Scientist: The target is a VapC family toxin of a type II toxin-antitoxin system, from a Nitrososphaerota archaeon: MTSFVFDTGALSLFYADDERLRPLIDKIHGGGARGLLSSVTLCEFYYKTCQSLGRDVATLWSRQLGERMQVVGADLDLSLSAGMEKCRNNRLSLADSYALALSKRVGGILLTTDSELAKSKEARVRHFEV

The starting binder is a nanobody: EVQLVESGGGLVQTGDSLRLSCAASGSASNVLFTAWFRQAPGKQRELVARVDPDGSTSYADFAKVRFTISRDTAKQTVYLQMSSLRPEDTAVYYCAVIKVRGAYWGQGTQVTVSS

Modelled complex:
Amino acid sequence: MTSFVFDTGALSLFYADDERLRPLIDKIHGGGARGLLSSVTLCEFYYKTCQSLGRDVATLWSRQLGERMQVVGADLDLSLSAGMEKCRNNRLSLADSYALALSKRVGGILLTTDSELAKSKEARVRHFEV
Amino acid sequence: EVQLVESGGGLVQTGDSLRLSCAASGSASNVLFTAWFRQAPGKQRELVARVDPDGSTSYADFAKVRFTISRDTAKQTVYLQMSSLRPEDTAVYYCAVIKVRGAYWGQGTQVTVSS
Repeated sequence: MTSFVFDTGALSLFYADDERLRPLIDKIHGGGARGLLSSVTLCEFYYKTCQSLGRDVATLWSRQLGERMQVVGADLDLSLSAGMEKCRNNRLSLADSYALALSKRVGGILLTTDSELAKSKEARVRHFEV
Repeated sequence: EVQLVESGGGLVQTGDSLRLSCAASGSASNVLFTAWFRQAPGKQRELVARVDPDGSTSYADFAKVRFTISRDTAKQTVYLQMSSLRPEDTAVYYCAVIKVRGAYWGQGTQVTVSS
């Protein structure tokens, strides 16, 4: 079963009904794939949505993500793996370091809008230009 | 699925008025609000005004006195009446429909206010 890991930008595309994500979302909802995000990515999604669209929208959409996807907590192992990714490339944001670490943990495809993540040669990355 | 088309932008002078229009097509179900946003060069997109399905409205502080959001339900159109325009109002203005499960955005209309 394919696992898709979302960064914050990919979640923004999801909530903009981006056509490039529709087949992936359909597969996740149909049970043919897993959708995952780290709790750090969820935190970043929340505050950015709150700043742009308001607290009620941020709360509603973030709770929906918890119901529709697997939110993976920043446990010890994931935190050390994310720290290693940040150590290797200090240009990564903290949230992106966790997203990359999670994608490697699950052997999944990292969905991102971030060009720095798209440069990774060690991870399976699908980059969406914006 | 909702499609939005903004119109009414342009180049105006300080103190002028301008009315922006946002024509919507597609499903009106599960709408949380319809709103106008703006984005000036190098700035983050910011809320200008919103109207809820029950007709209630709210505004950003900079817009409270000078701008009015309104809706013509029969035409599926939302308007932003802007008065006493200032150079700092120069931005691309976007219409958006925010739903329970996502947001739909228009392409934007440029408003430029010269001094």

Where do they meet?

Colleague: At a mostly helical site. Numbering each chain sequentially, the target presents a hydrophobic patch of L53, V57, L60 and W61, with Y15, D17, D56, Q64 and R68 around it. The nanobody covers the patch with F33 in CDR1, I98 and V100 in CDR3, and framework residues F37 and W105. Its CDR3 backbone hydrogen-bonds to target Y15, W61 and Q64. All structures and binding effects here, however plausible, are computed rather than measured.

Scientist: Each candidate makes swaps in the baseline, the best nanobody so far. What does L32I do in CDR1?

Colleague: Computed binding goes up. Leucine only grazes target V57 and L60, while isoleucine settles against V57. Moving the branch nearer the backbone probably fits that surface better. This becomes the baseline.

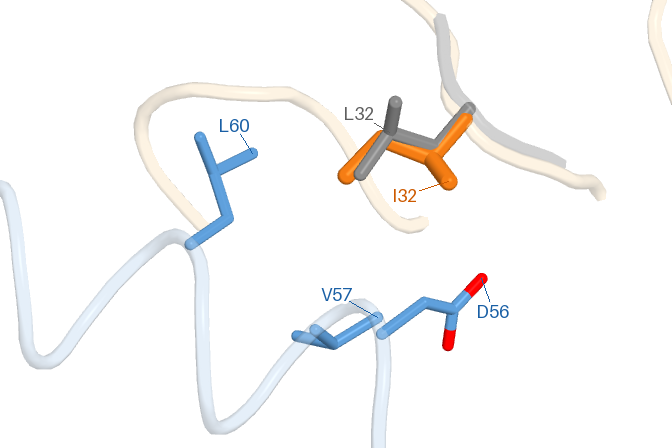
L32I near target D56, V57 and L60, with the old side chain gray, the new one orange and target residues blue. In every panel, a dashed line is a polar contact in that particular model; some don't hold up in repeat predictions, and the text doesn't count them.

Scientist: And I98M, in CDR3?

Colleague: It is predicted to impair binding severely. Isoleucine nestles among target L53, V57 and W61, and with methionine no reliable binding arrangement emerges. Both are hydrophobic, so shape seems to matter, and methionine is longer and more flexible. I98 stays.

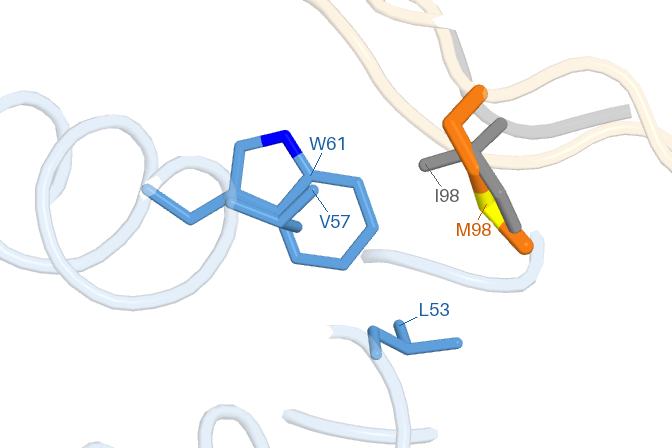
I98M beside target L53, V57 and W61.

Scientist: What about I32F+K99V?

Colleague: Computed binding goes down sharply, so neither is kept. In the baseline, I32 rests on target V57 and the K99 backbone hydrogen-bonds to target W61. The candidate can't be placed with confidence. A bulky ring at 32 or a branched residue at 99 could be responsible.

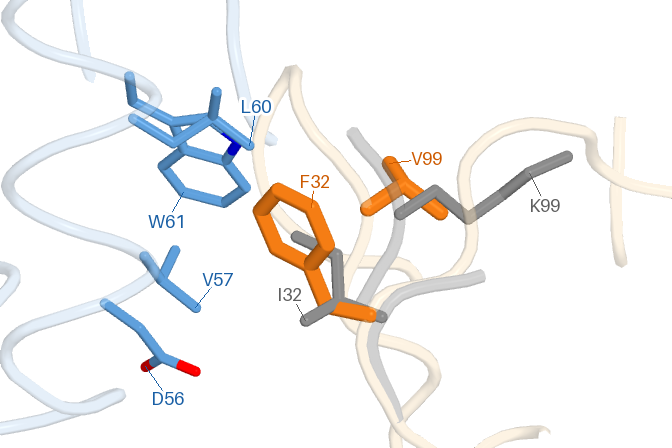
I32F+K99V laid onto the earlier pose, near target D56, V57, L60 and W61.

Scientist: How does R101F+Y104G fare in CDR3?

Colleague: The pair is predicted to be strongly deleterious and is dropped. Phenylalanine removes a positive charge near target R68 and lies against Q64 and R68, which looks favorable. But glycine gives up the tyrosine's hydrogen bond and packing with target D17. That loss may dominate, though the swaps aren't separated.

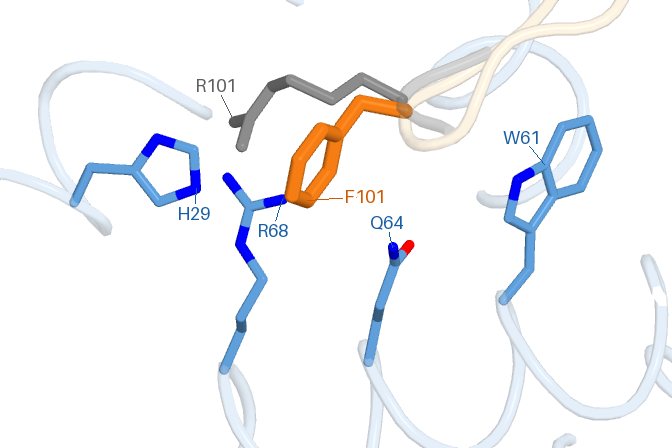
R101F with target H29, W61, Q64 and R68.

Scientist: Suppose it's I32H+Y104F?

Colleague: That is expected to hurt badly, and the baseline stands. The modelled complex becomes uncertain. Histidine puts a polar ring where isoleucine meets target V57, and phenylalanine lacks the hydroxyl for hydrogen bonding to target D17. Either might be the trouble.

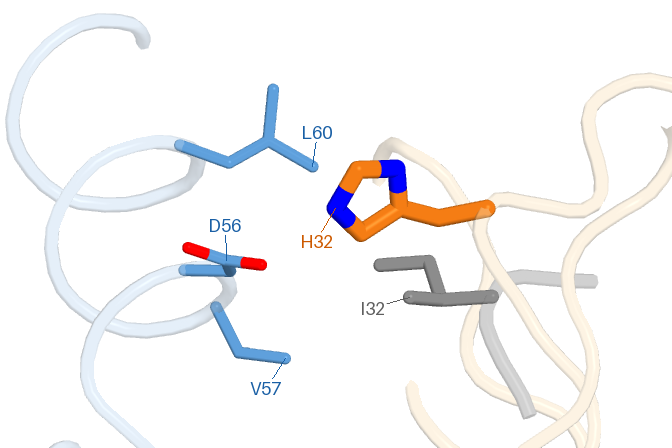
I32H near target D56, V57 and L60.

Scientist: What happens with G102S in CDR3?

Colleague: It is predicted to be neutral, so glycine stays. Glycine skims target Y15 and W61, and serine adds only a faint touch on D17. A salt bridge that the baseline makes between nanobody R50 and target D56 disappears, at no apparent net cost.

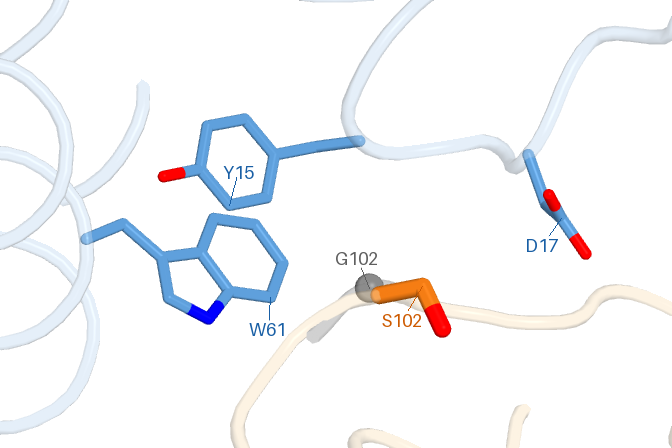
G102S beside target Y15, D17 and W61.

Scientist: And I32V+Y104L?

Colleague: Computed binding goes down steeply, with no trustworthy pose, and both are discarded. Valine shortens the side chain facing target V57, and leucine can't reproduce the tyrosine's hydrogen bond to target D17. Every candidate replacing Y104 has suffered, but always with a second swap, so its importance remains an inference.

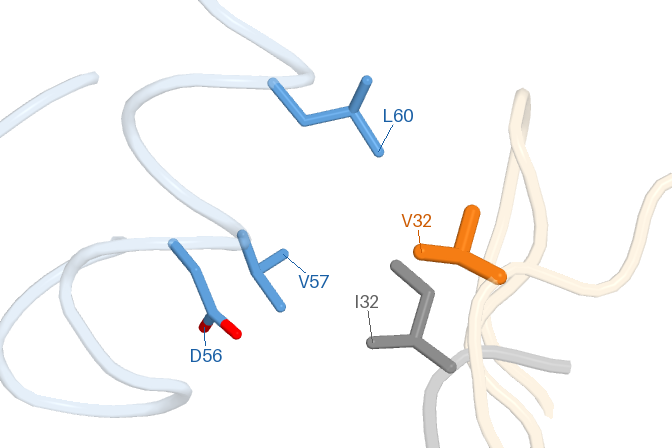
I32V near target D56, V57 and L60.

Scientist: What does I98N give?

Colleague: A large predicted impairment of binding. The contacts with target L53, V57 and W61 give way to an unresolved complex. Burying a polar amide among those hydrophobic side chains is presumably costly. Isoleucine remains.

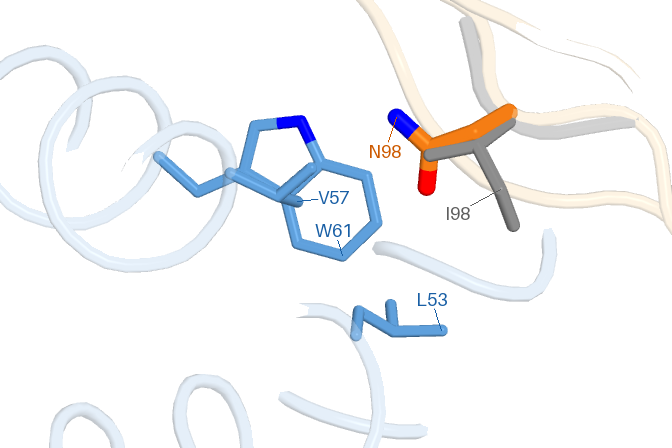
I98N laid onto the earlier pose, among target L53, V57 and W61.

Scientist: How about R101E?

Colleague: Computed binding is essentially unchanged, and the swap isn't adopted. Arginine sits near the similarly positive target R68, so reversing the charge sounds attractive. Yet glutamate forms no salt bridge there and merely brushes target Y15. That repulsion seems to matter little.

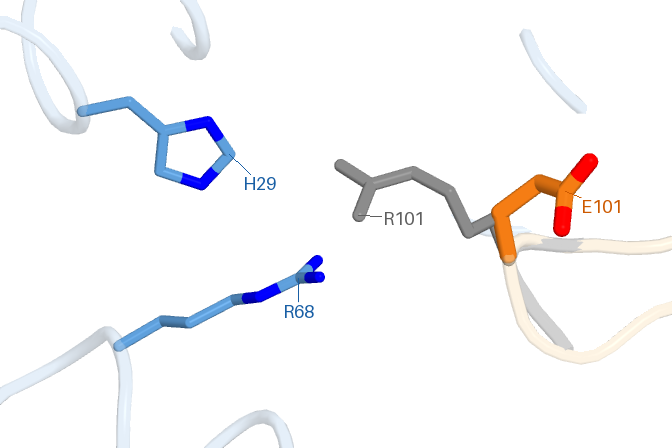
R101E with target H29 and R68.

Scientist: And K99G by itself?

Colleague: It is expected to hurt, so lysine stays. The backbone hydrogen bond to target W61 survives, and the contacts don't explain the decline. Glycine may make CDR3 more flexible and harder to hold in its bound shape.

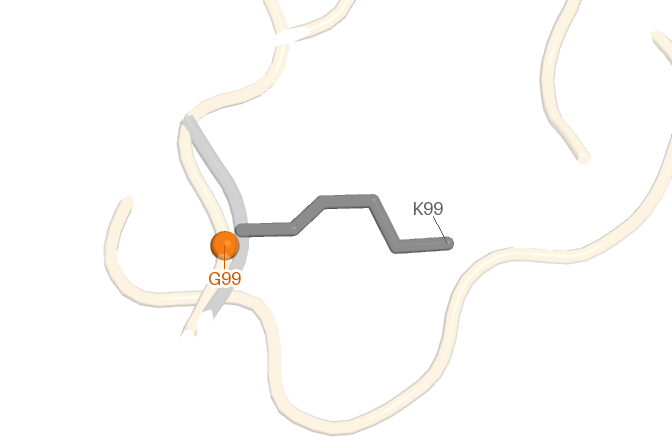
K99G, with no target residue close enough to be drawn.

Scientist: What comes of N30D+G102A?

Colleague: Together they are predicted to improve binding, and both enter the baseline. Position 30, in CDR1, has no persistent target contact before or after. At 102, alanine's methyl group turns a glancing touch on target Y15 into proper packing, while nanobody R50 loses its salt bridge to target D56. The methyl is the visible explanation, but neither swap appears alone.

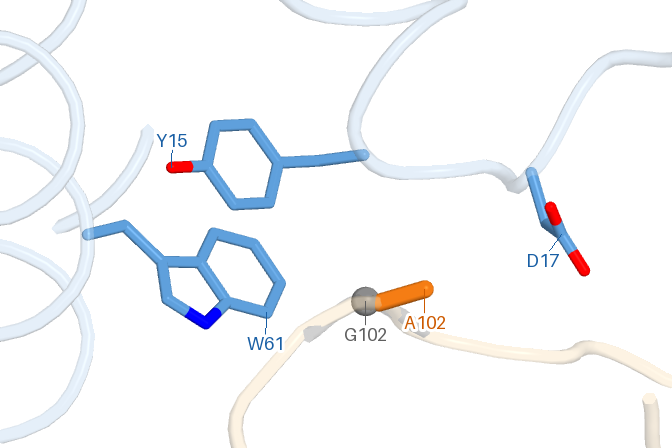
G102A beside target Y15, D17 and W61.

Scientist: From there, I98L+A102R?

Colleague: Computed binding goes down a long way, and the baseline holds. No dependable pose is found. Leucine shifts the branch point facing target L53, V57 and W61, while arginine puts a long, charged chain where a methyl meets target Y15. Either could spoil the fit.

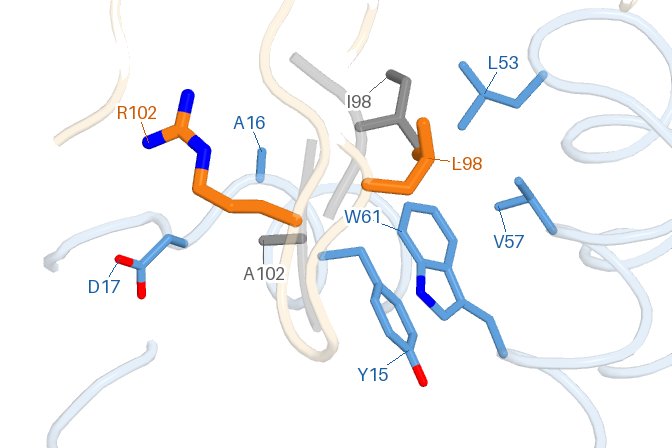
I98L+A102R with target Y15, A16, D17, L53, V57 and W61.

Scientist: What about A103Y in CDR3?

Colleague: It is predicted to be deleterious and isn't kept. The backbone-to-backbone hydrogen bond with target Y15 persists, and the ring adds contacts with Y15, A16 and W61. Nanobody I32 firms up against target V57, but W105 loses target L53. The ring may displace existing packing to make room for itself.

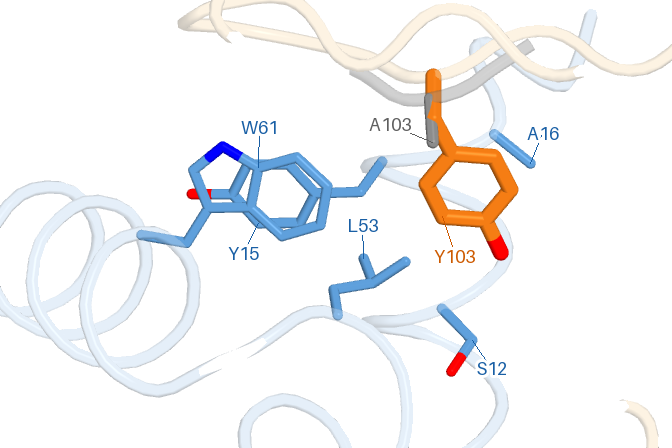
A103Y among target S12, Y15, A16, L53 and W61.

Scientist: And A103I?

Colleague: The predicted effect is neutral, so alanine remains. Isoleucine keeps the backbone bond to target Y15 and reaches L53 and W61. Nanobody F33 gains packing with target V57, and the R50 bridge returns. However, nanobody I98 loses L53 and W61, and W105 loses L53. It looks like an even trade, with neighbors competing for one surface.

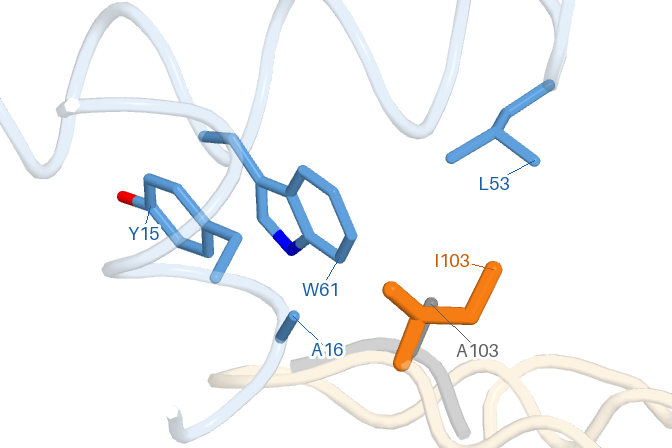
A103I among target Y15, A16, L53 and W61.

Scientist: How does I98V do?

Colleague: Computed binding holds about level, and I98 is retained. Valine touches the same target residues, L53, V57 and W61. Like isoleucine, it is hydrophobic and branches at the beta carbon, a combination that methionine, asparagine and leucine lack. That may be what this spot needs.

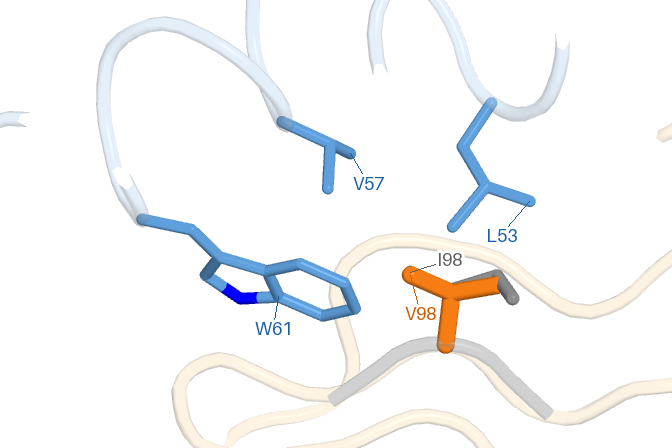
I98V beside target L53, V57 and W61.

Scientist: What does F33Y do in CDR1?

Colleague: It is predicted to be beneficial and joins the baseline. Phenylalanine makes only light contact with target L53 and V57 by now. Tyrosine lies against V57 and hydrogen-bonds to the L53 backbone. Nanobody I32 also engages target V57 and L60, and R50 regains its bridge to target D56. The hydroxyl plausibly anchors the ring and steadies its neighbors.

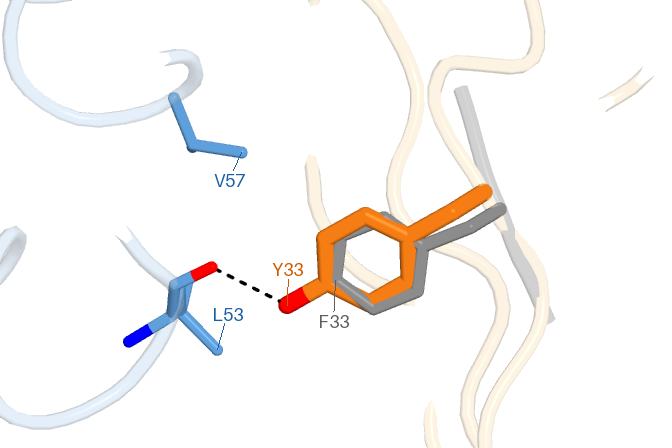
F33Y beside target L53 and V57.

Scientist: And R50G, in CDR2?

Colleague: It is expected to hurt greatly, so arginine stays. Glycine can't bridge to target D56, and the nanobody's placement becomes unreliable. Earlier candidates lose that bridge without a net penalty, though, so arginine may also support the nearby loops through its bulk.

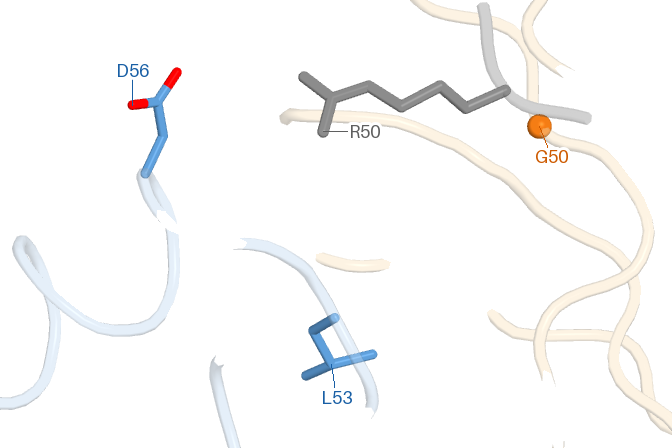
R50G near target L53 and D56.

Scientist: What about R50Y?

Colleague: Computed binding again goes down heavily, and the swap is rejected. The nanobody adopts a different pose, with tyrosine against target L60 and hydrogen-bonded to E67, in place of the bridge to D56. Bulk alone apparently can't substitute for arginine's charge and shape.

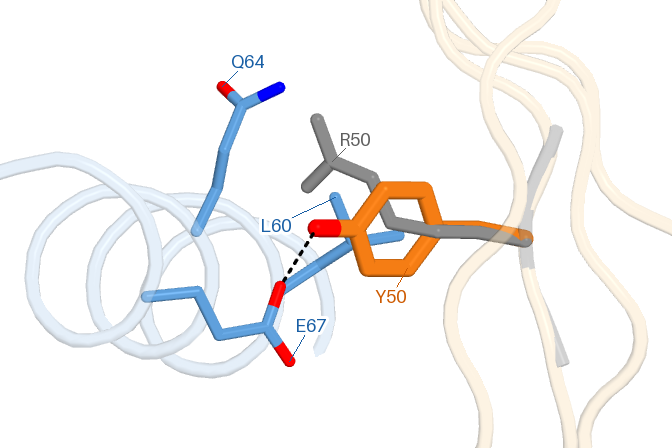
R50Y near target L60, Q64 and E67, with the old binder laid onto the new pose.

Scientist: Which design comes out best overall?

Colleague: The one carrying N30D+L32I+F33Y+G102A. Its predicted binding is far better than the starting nanobody's, and its interface is modelled with confidence.

Its sequence is: EVQLVESGGGLVQTGDSLRLSCAASGSASDVIYTAWFRQAPGKQRELVARVDPDGSTSYADFAKVRFTISRDTAKQTVYLQMSSLRPEDTAVYYCAVIKVRAAYWGQGTQVTVSS

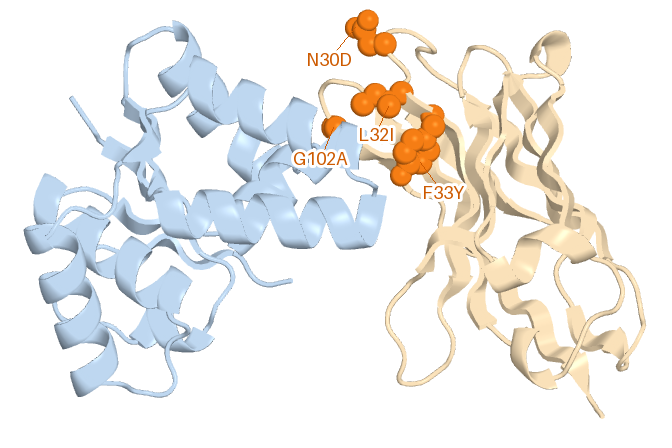
The final complex, with the target pale blue, the binder pale orange and the side chains changed by N30D+L32I+F33Y+G102A as orange spheres.

Scientist: So what does this target want from a binder?

Colleague: The predictions favor closely fitted cover for target L53, V57, L60 and W61. On the nanobody, that means isoleucine or valine at 98, isoleucine at 32, and tyrosine at 33 to reach the target backbone. F37, V100 and W105 complete the cover, though they are never varied.

Around that core, they favor arginine at 50 facing target D56, and a CDR3 whose backbone at 99, 100 and 103 hydrogen-bonds to the target. Alanine at 102 against target Y15 and tyrosine at 104 against D17 also look useful, although that evidence comes from paired swaps. Position 101 tolerates either charge.

They argue against flexible or polar side chains at 98, glycine at 99, tyrosine at 103, and glycine or tyrosine at 50. Extra contacts seem to offer little here when they displace packing the binder already has.